# Side-chain substitutions in a minibinder against an NlpC/P60 domain protein

The starting design is a 63-residue minibinder that rests two helices against an NlpC/P60 domain-containing protein from the Parcubacteria group. All structures and binding outcomes described here come from computation, with no experimental measurement behind them.

Target sequence: MAQTVEIQLFPSYIATIKNSIGSNMFRNLYAKVDGVETDILRDGDRSCALFVSAILHQFKLLQEPHSTVAGLVRDMERSGWEKIKSPKEGAVLVWVEEEQASGERHPHAGFSVGGEEAISNSWQQKQPVVHHETYGEENGEPVRKIETIYWHPKLNG

Starting binder sequence: NLYKDLNLDEAFAFAKKYGKENYGLDDIAIHKIMLVAEYLLDQGRPVTKKLLKKMVKDYYKQQ

Backbone model:
């Protein structure tokens, strides 16, 4: 009888997300900008979209890695990702834009891991970290609101 | 118009059409070029057909 090997998408995907905590893999991406070699992730300051898209790309859940949340979202929506109403383990979260310490405004993206927790790249620690999915609450309100939640039907099995 | 500011969708469509028609570039090449264009738009810098033509040409020369 022929033996079979079938990669299990969901548990492998979740394991990859969780094992990314503390990784330096997503700090840098070098491109030529105006003919000058430039780290367009600014040594981990702007790594959230690459972090998410690199993992999605590994599992063929979008077409290419992206250095921006806008590019990530565009590719996800063209690759079968759908909006859902509530976070769940493995969903992609897109948070509202906030002004960074540098004075720049950035949208932000990461993964839900269930239990009101998320994993996303921290500009302060330069690596993926686990945190509360709204960064906590103040006066009964999220500190940082989740704007959009994406799910891919392939993750259902 | 070579100097009109493009949004991300317009920039992608132009780079794909121009890169394929003039240099035979595939979708992978176009996405690599657009990583830089995404960065420029995120920085608030204008992205035009003129700029995209240069970016496509520069990519091709490095092959």

Binder helix 2 supplies most of the interface. Its H31, L35 and E38 lie along the target loop running from E64 to T68, while its Y39 rests against target V33 and I40. Farther along the binder, D42, Q43 and the loop residue R45 make polar contacts with target R46, R42 and D34, respectively. On helix 1, binder L8, D9 and F12 gather around target R74.

Each variant is made from, and compared with, the parent sequence, meaning the best design up to that point. Substitutions always refer to the binder.

## 1. L35->I + E38->M + Q43->N

Binder L35 lies against target H66 and makes a backbone hydrogen bond to target S67. Binder E38 hydrogen-bonds to target H66 and T68, and binder Q43 to target R42. The predicted effect is strongly negative, and the variant cannot be placed reliably on the target. Methionine cannot reproduce the glutamate's hydrogen bonds, which may matter, but the other substitutions could contribute too.

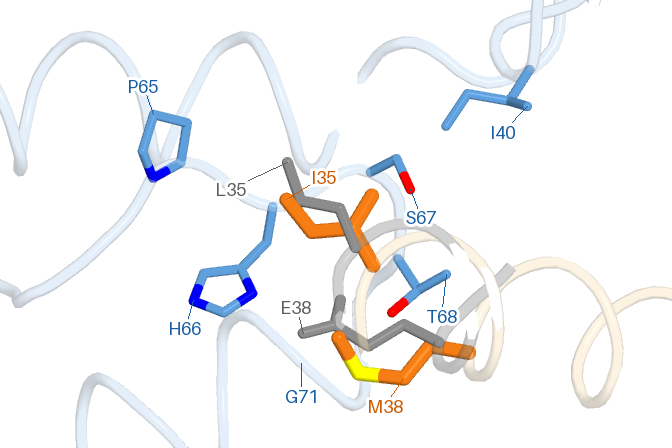
E38->M and L35->I near target H66, S67 and T68, with old side chains in gray, new ones in orange and target residues in blue. Here and below, any dashes link polar atoms that lie close in one sampled model; the discussion ignores those that don't recur across predictions.

## 2. D9->N + D42->H

Binder D9 forms salt bridges with target R74 and R78, while binder D42 pairs with target R46 and touches target T68. Replacing both is predicted to weaken binding, and no dependable arrangement emerges. Removing negative charges that face arginines is a plausible cause, although the cost cannot be divided between the sites.

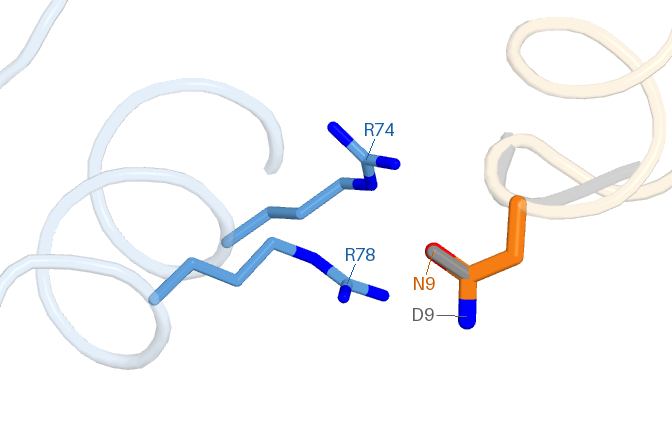
D9->N beside target R74 and R78, with the variant superimposed on the parent's pose.

## 3. R45->K

Binder R45, in the loop after helix 2, forms a salt bridge with target D34. The predicted effect is positive, and K45 enters the parent sequence.

The lysine only grazes target V33 and D34, but contacts shift elsewhere. Binder L35 gains target L29 and L50, and binder F12 moves from target R74 to E64. Binder Y39 loses target V33, and binder D42 loses its salt bridge to target R46. The benefit may therefore come from a reseating that gives binder L35 more hydrophobic surroundings.

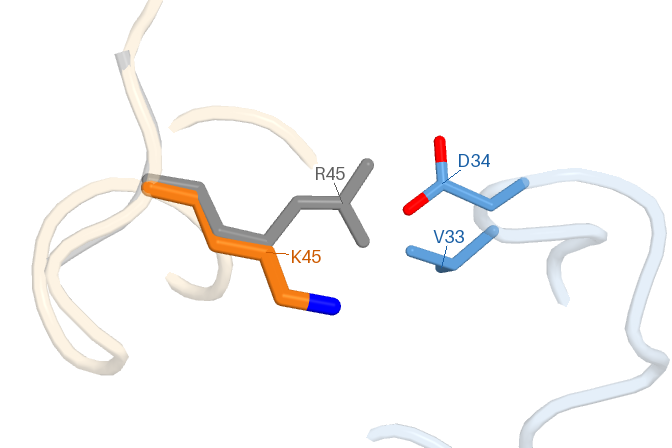
R45->K beside target V33 and D34, with the earlier binder superimposed on the variant's pose.

## 4. V36->I + E38->N + L40->M

Binder V36 and L40 touch target A31 and V33, respectively, while binder E38 hydrogen-bonds to target H66 and T68, including the latter's backbone. This combination is predicted to weaken binding greatly, leaving its contacts uncertain. Asparagine is shorter than glutamate and uncharged, so it may fail to hold the target loop, though its effect is not isolated.

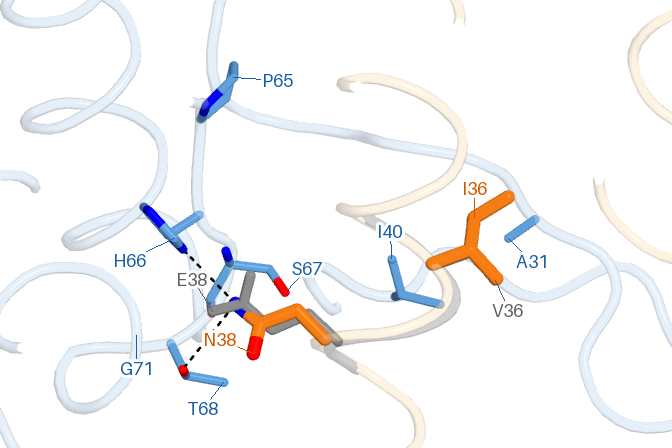
E38->N and V36->I with target A31, H66, S67 and T68.

## 5. H31->S + E38->Y

Binder H31 rests against target E64 and P65, and binder E38 bonds to target H66 and T68 in the same loop. The predicted effect is strongly negative, with no trustworthy placement of the binder. Serine offers less contact surface and tyrosine puts a bulky ring in place of a carboxylate, so both holds on this loop may suffer.

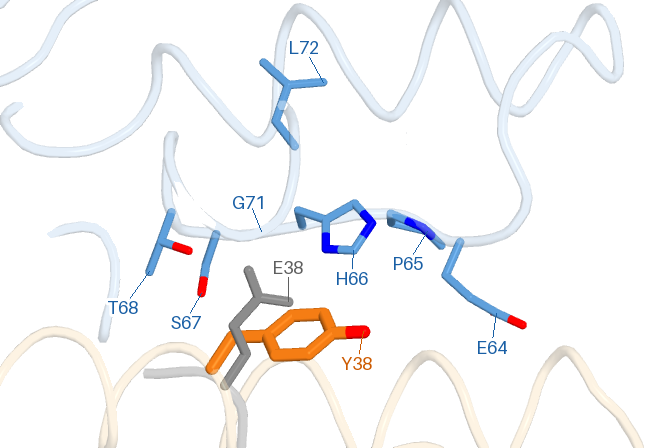
E38->Y alongside the target loop from E64 to T68.

## 6. H31->K + V36->G + Y39->M

Binder H31 contacts target E64 and P65, binder V36 meets target A31, and binder Y39 leans on target I40. Together the substitutions are predicted to weaken binding sharply, and the complex is poorly defined. Glycine removes a nonpolar contact and tends to destabilize helices, which offers one explanation among several.

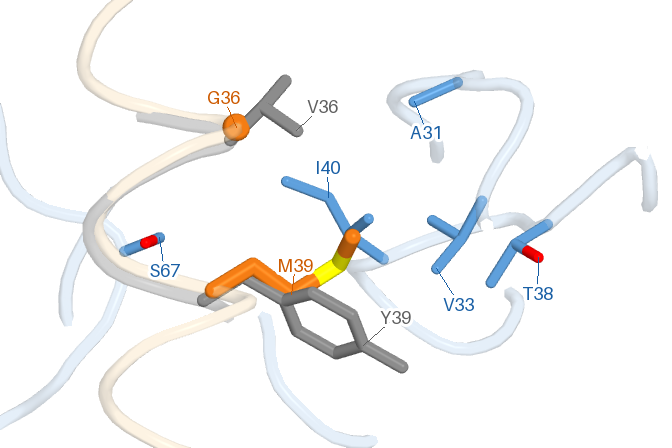
Y39->M and V36->G near target A31, V33 and I40, with the variant superimposed on the parent's pose.

## 7. H31->R

Here the only change is to the binder histidine beside target E64 and P65. Its predicted effect is strongly negative, and the binder finds no convincing position. Arginine might seem a natural partner for the target glutamate, and the contacts do not explain why it fares badly in this parent sequence.

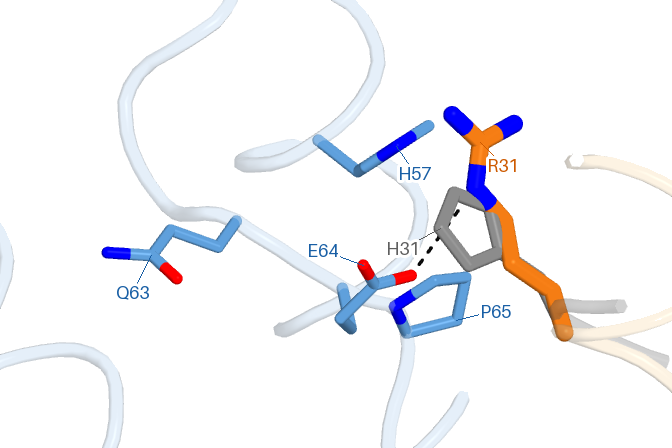
H31->R with target H57, Q63, E64 and P65.

## 8. F12->H + E38->Y

Binder F12 lies against target E64, while binder E38 hydrogen-bonds to target H66 and T68. The pair is predicted to weaken binding substantially, and no new contacts can be assigned. Sharing E38->Y with variant 5 casts suspicion on the lost carboxylate, although a more polar ring at binder position 12 could also be costly.

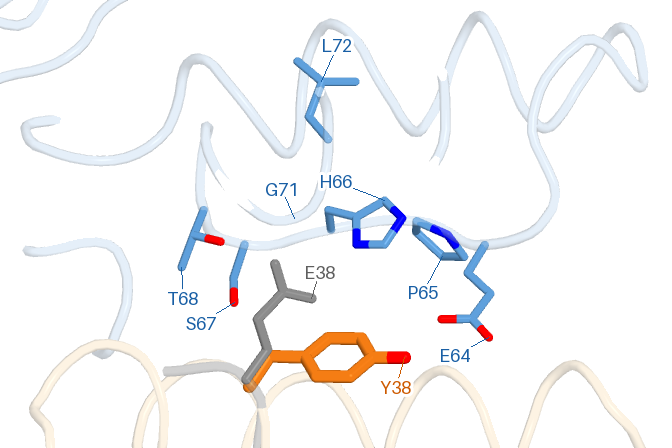
E38->Y near target H66, S67 and T68, with the variant superimposed on the parent's pose.

## 9. H31->R + L40->V + Q43->R

Binder H31 touches target E64 and P65, binder L40 touches target V33, and binder Q43 hydrogen-bonds to target R42. A large negative effect is predicted, without a reliable bound arrangement. H31->R already has such an effect alone in this parent, so little can be inferred about the other substitutions.

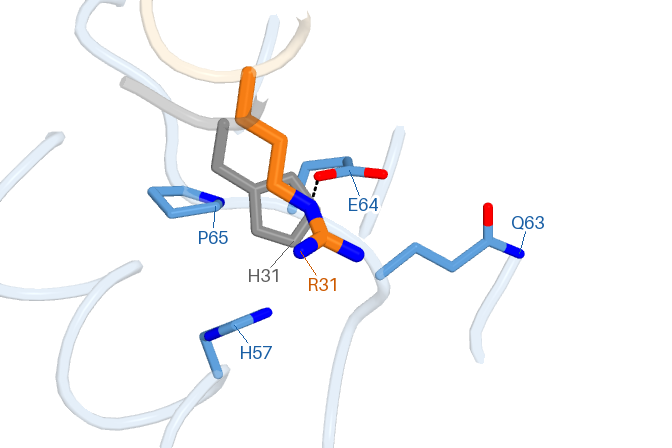
H31->R beside target H57, E64 and P65.

## 10. K4->E

Binder K4 sits in a loop near the N-terminus and has no lasting contact with the target. Reversing its charge is predicted to weaken binding greatly, and the binder's placement becomes uncertain. Direct contacts offer no explanation; an effect on the binder's fold or overall charge is possible.

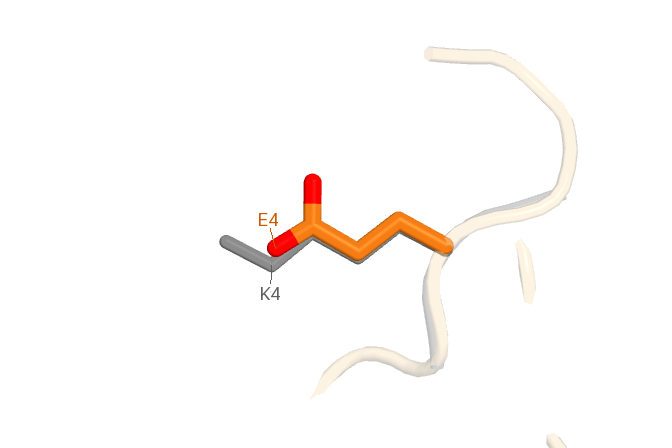
K4->E with the variant superimposed on the parent's pose and no target residue near enough to draw.

## 11. D27->P + H31->D

Binder D27, early in helix 2, makes no persistent target contact, whereas binder H31 meets target E64 and P65. The predicted effect is positive, and both substitutions are carried forward.

Binder P27 stays out of contact, and binder D31 touches target P65 while sitting close to the like charge of target E64. Elsewhere, binder K16 gains a salt bridge to target E64, binder F12 reaches target H66, and binder K32 meets target L29. These gains may outweigh the repulsion. Proline is often well suited to the start of a helix and could help set its position, but this comparison does not separate the two substitutions.

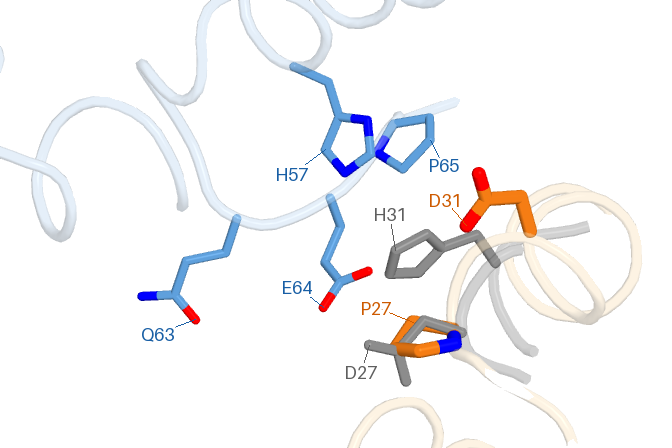
H31->D and D27->P with target H57, Q63, E64 and P65.

## 12. L35->D + E38->Y

Binder L35 now nestles among target L29, L50, P65, H66 and S67, and binder E38 keeps its hydrogen bonds to target H66 and T68. The variant is predicted to weaken binding.

The binder adopts a different pose, in which its D35 hydrogen-bonds to target H66 and its Y38 lies against target T68, A70 and G71. A charged aspartate probably suits the leucine-lined site poorly, and the tyrosine does not recover the glutamate's hydrogen bonds.

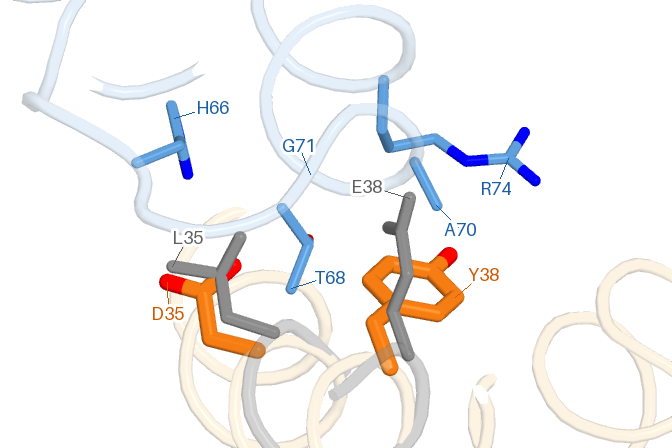
E38->Y and L35->D near target H66, T68, A70 and G71, with the earlier binder superimposed on the variant's pose.

## 13. D31->R

Binder D31 touches target P65 and lies near the negative charge of target E64. The predicted effect is roughly neutral, so the parent sequence keeps D31.

The arginine retains the contact with target P65 but forms no salt bridge. This sequence differs from the poorly performing variant 7 only by D27->P, which suggests that the proline helps the binder accommodate R31.

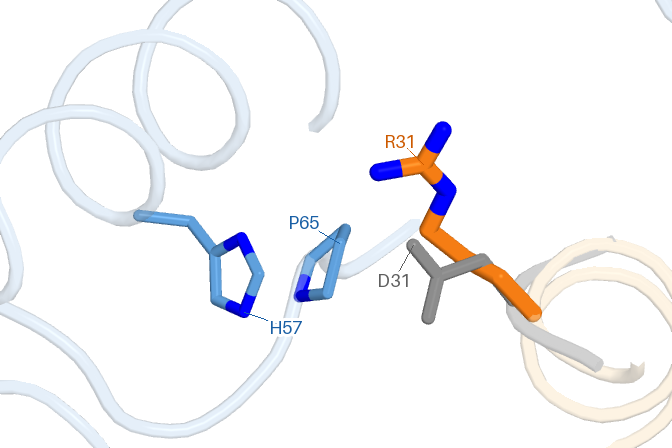
D31->R next to target H57 and P65.

## 14. A15->I + I28->T + D31->R

Neither binder A15 in helix 1 nor I28 in helix 2 touches the target consistently, while binder D31 sits by target E64 and P65. The combination is predicted to strengthen binding, and all three substitutions join the parent sequence.

Binder R31 now forms a salt bridge with target E64, hydrogen-bonds to target H57, and lies against target H57 and P65. Binder K45 settles against target V33, while binder K32 loses target L29. Binder I15 and T28 remain out of contact. Since D31->R alone is neutral, one or both probably act indirectly, perhaps by adjusting the helices so that the arginine reaches its partners.

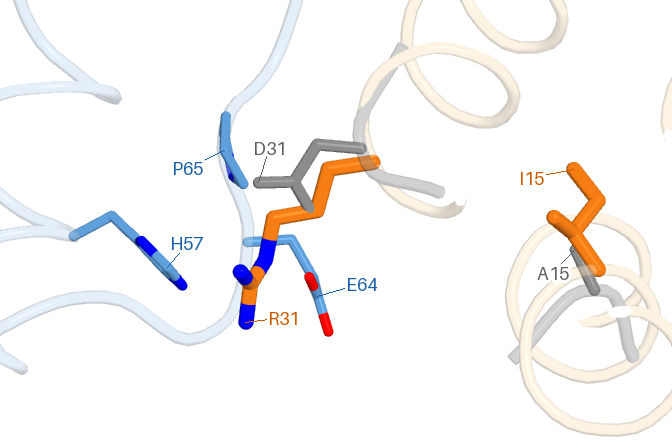
D31->R and A15->I with target H57, E64 and P65.

## 15. V36->I

Binder V36 faces A31 on a target strand. Predicted binding is essentially unchanged, and valine is retained. The isoleucine touches target L29 as well as A31, and binder K45 gains a salt bridge with target D34. There appears to be room for a slightly larger side chain, but added contacts need not bring a net benefit.

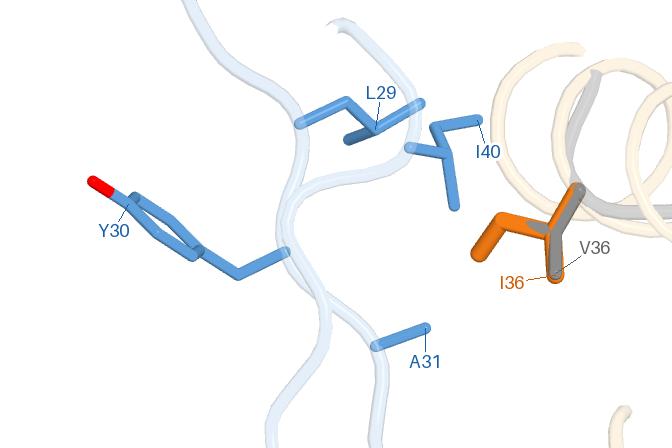
V36->I among target L29, Y30, A31 and I40.

## 16. R31->E + L35->K + Y39->Q

Binder R31 engages target H57, E64 and P65. Binder L35 sits between target L29, L50 and the loop around H66, and binder Y39 covers target T38 and I40. The predicted effect is strongly negative, and no credible complex results. Like charge near target E64, a lysine in a nonpolar site and the loss of an aromatic surface could each contribute. Because an aspartate was tolerated at binder position 31, negative charge there is unlikely to be the whole explanation.

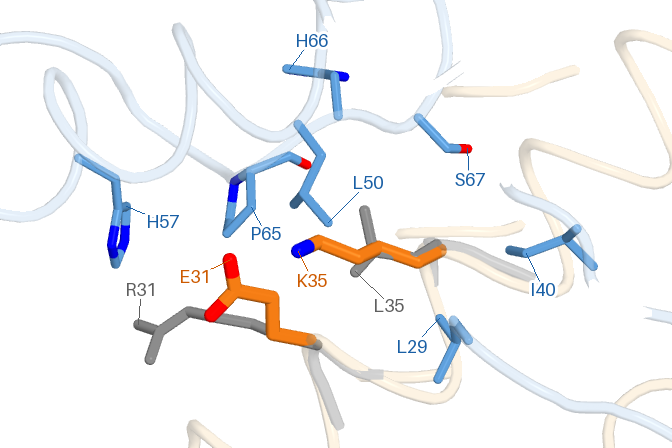
L35->K and R31->E near target L29, L50, H57 and P65, with the variant superimposed on the parent's pose.

## 17. V36->W

The binder valine facing target A31 is replaced by tryptophan. This is predicted to weaken binding severely, leaving the binder without a well-defined position. Given that valine and isoleucine perform alike, the indole ring probably exceeds the space available against the target strand.

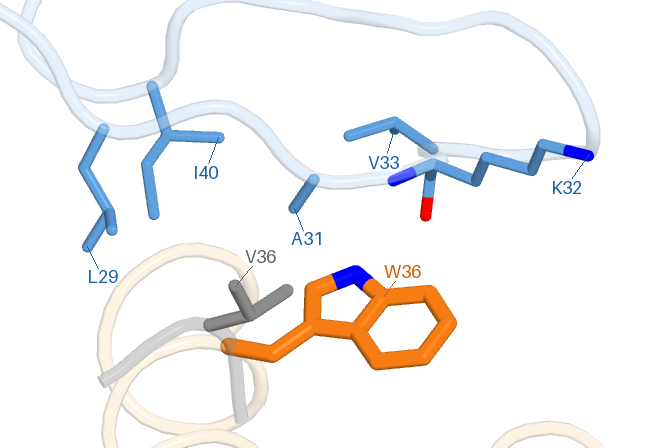
V36->W with target L29, A31, V33 and I40.

## The resulting design and what the target favors

Variant 14 is the best design overall and is predicted to bind far better than the starting design, although its modelled interface carries only moderate confidence. Relative to the start, it contains A15->I + D27->P + I28->T + H31->R + R45->K.

Final binder sequence: NLYKDLNLDEAFAFIKKYGKENYGLDPTAIRKIMLVAEYLLDQGKPVTKKLLKKMVKDYYKQQ

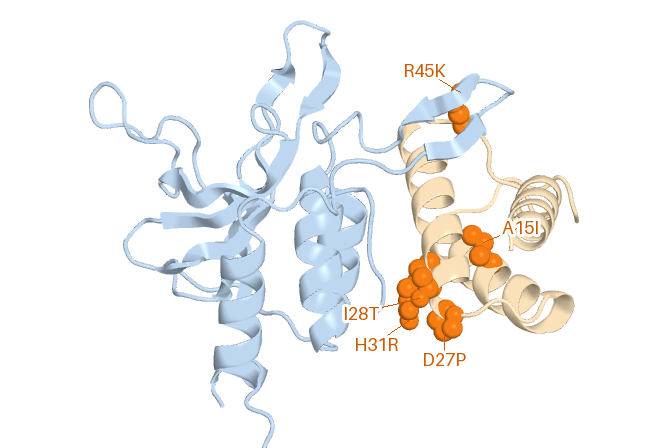
The final complex, with the target in pale blue, the binder in pale orange and side chains that differ from the start as orange spheres.

The predictions favor a helix laid along the target loop from E64 to T68. At its center, binder position 35 suits a leucine that reaches target L29 and L50, and position 38 suits a glutamate that hydrogen-bonds to target H66, T68 and the loop backbone. Every variant replacing either residue fares worse, though none changes one alone. Binder position 36 favors a modest aliphatic side chain, valine or isoleucine, against target A31. Nearby, binder Y39 and L40 provide aromatic and aliphatic cover for target I40 and V33.

Around this core, the favored design uses complementary charges: binder D9 faces target R74 and R78, while binder K16 and R31 pair with target E64, beside the ring of binder F12. The value of arginine at binder position 31 depends on context, and its predicted benefit appears only alongside P27, I15 and T28, none of which steadily touches the target.

The predictions argue against charge at binder position 35, loss of the carboxylate at 38, a bulky ring at 36, removal of the acids at 9 and 42 together, and charge reversal at 4.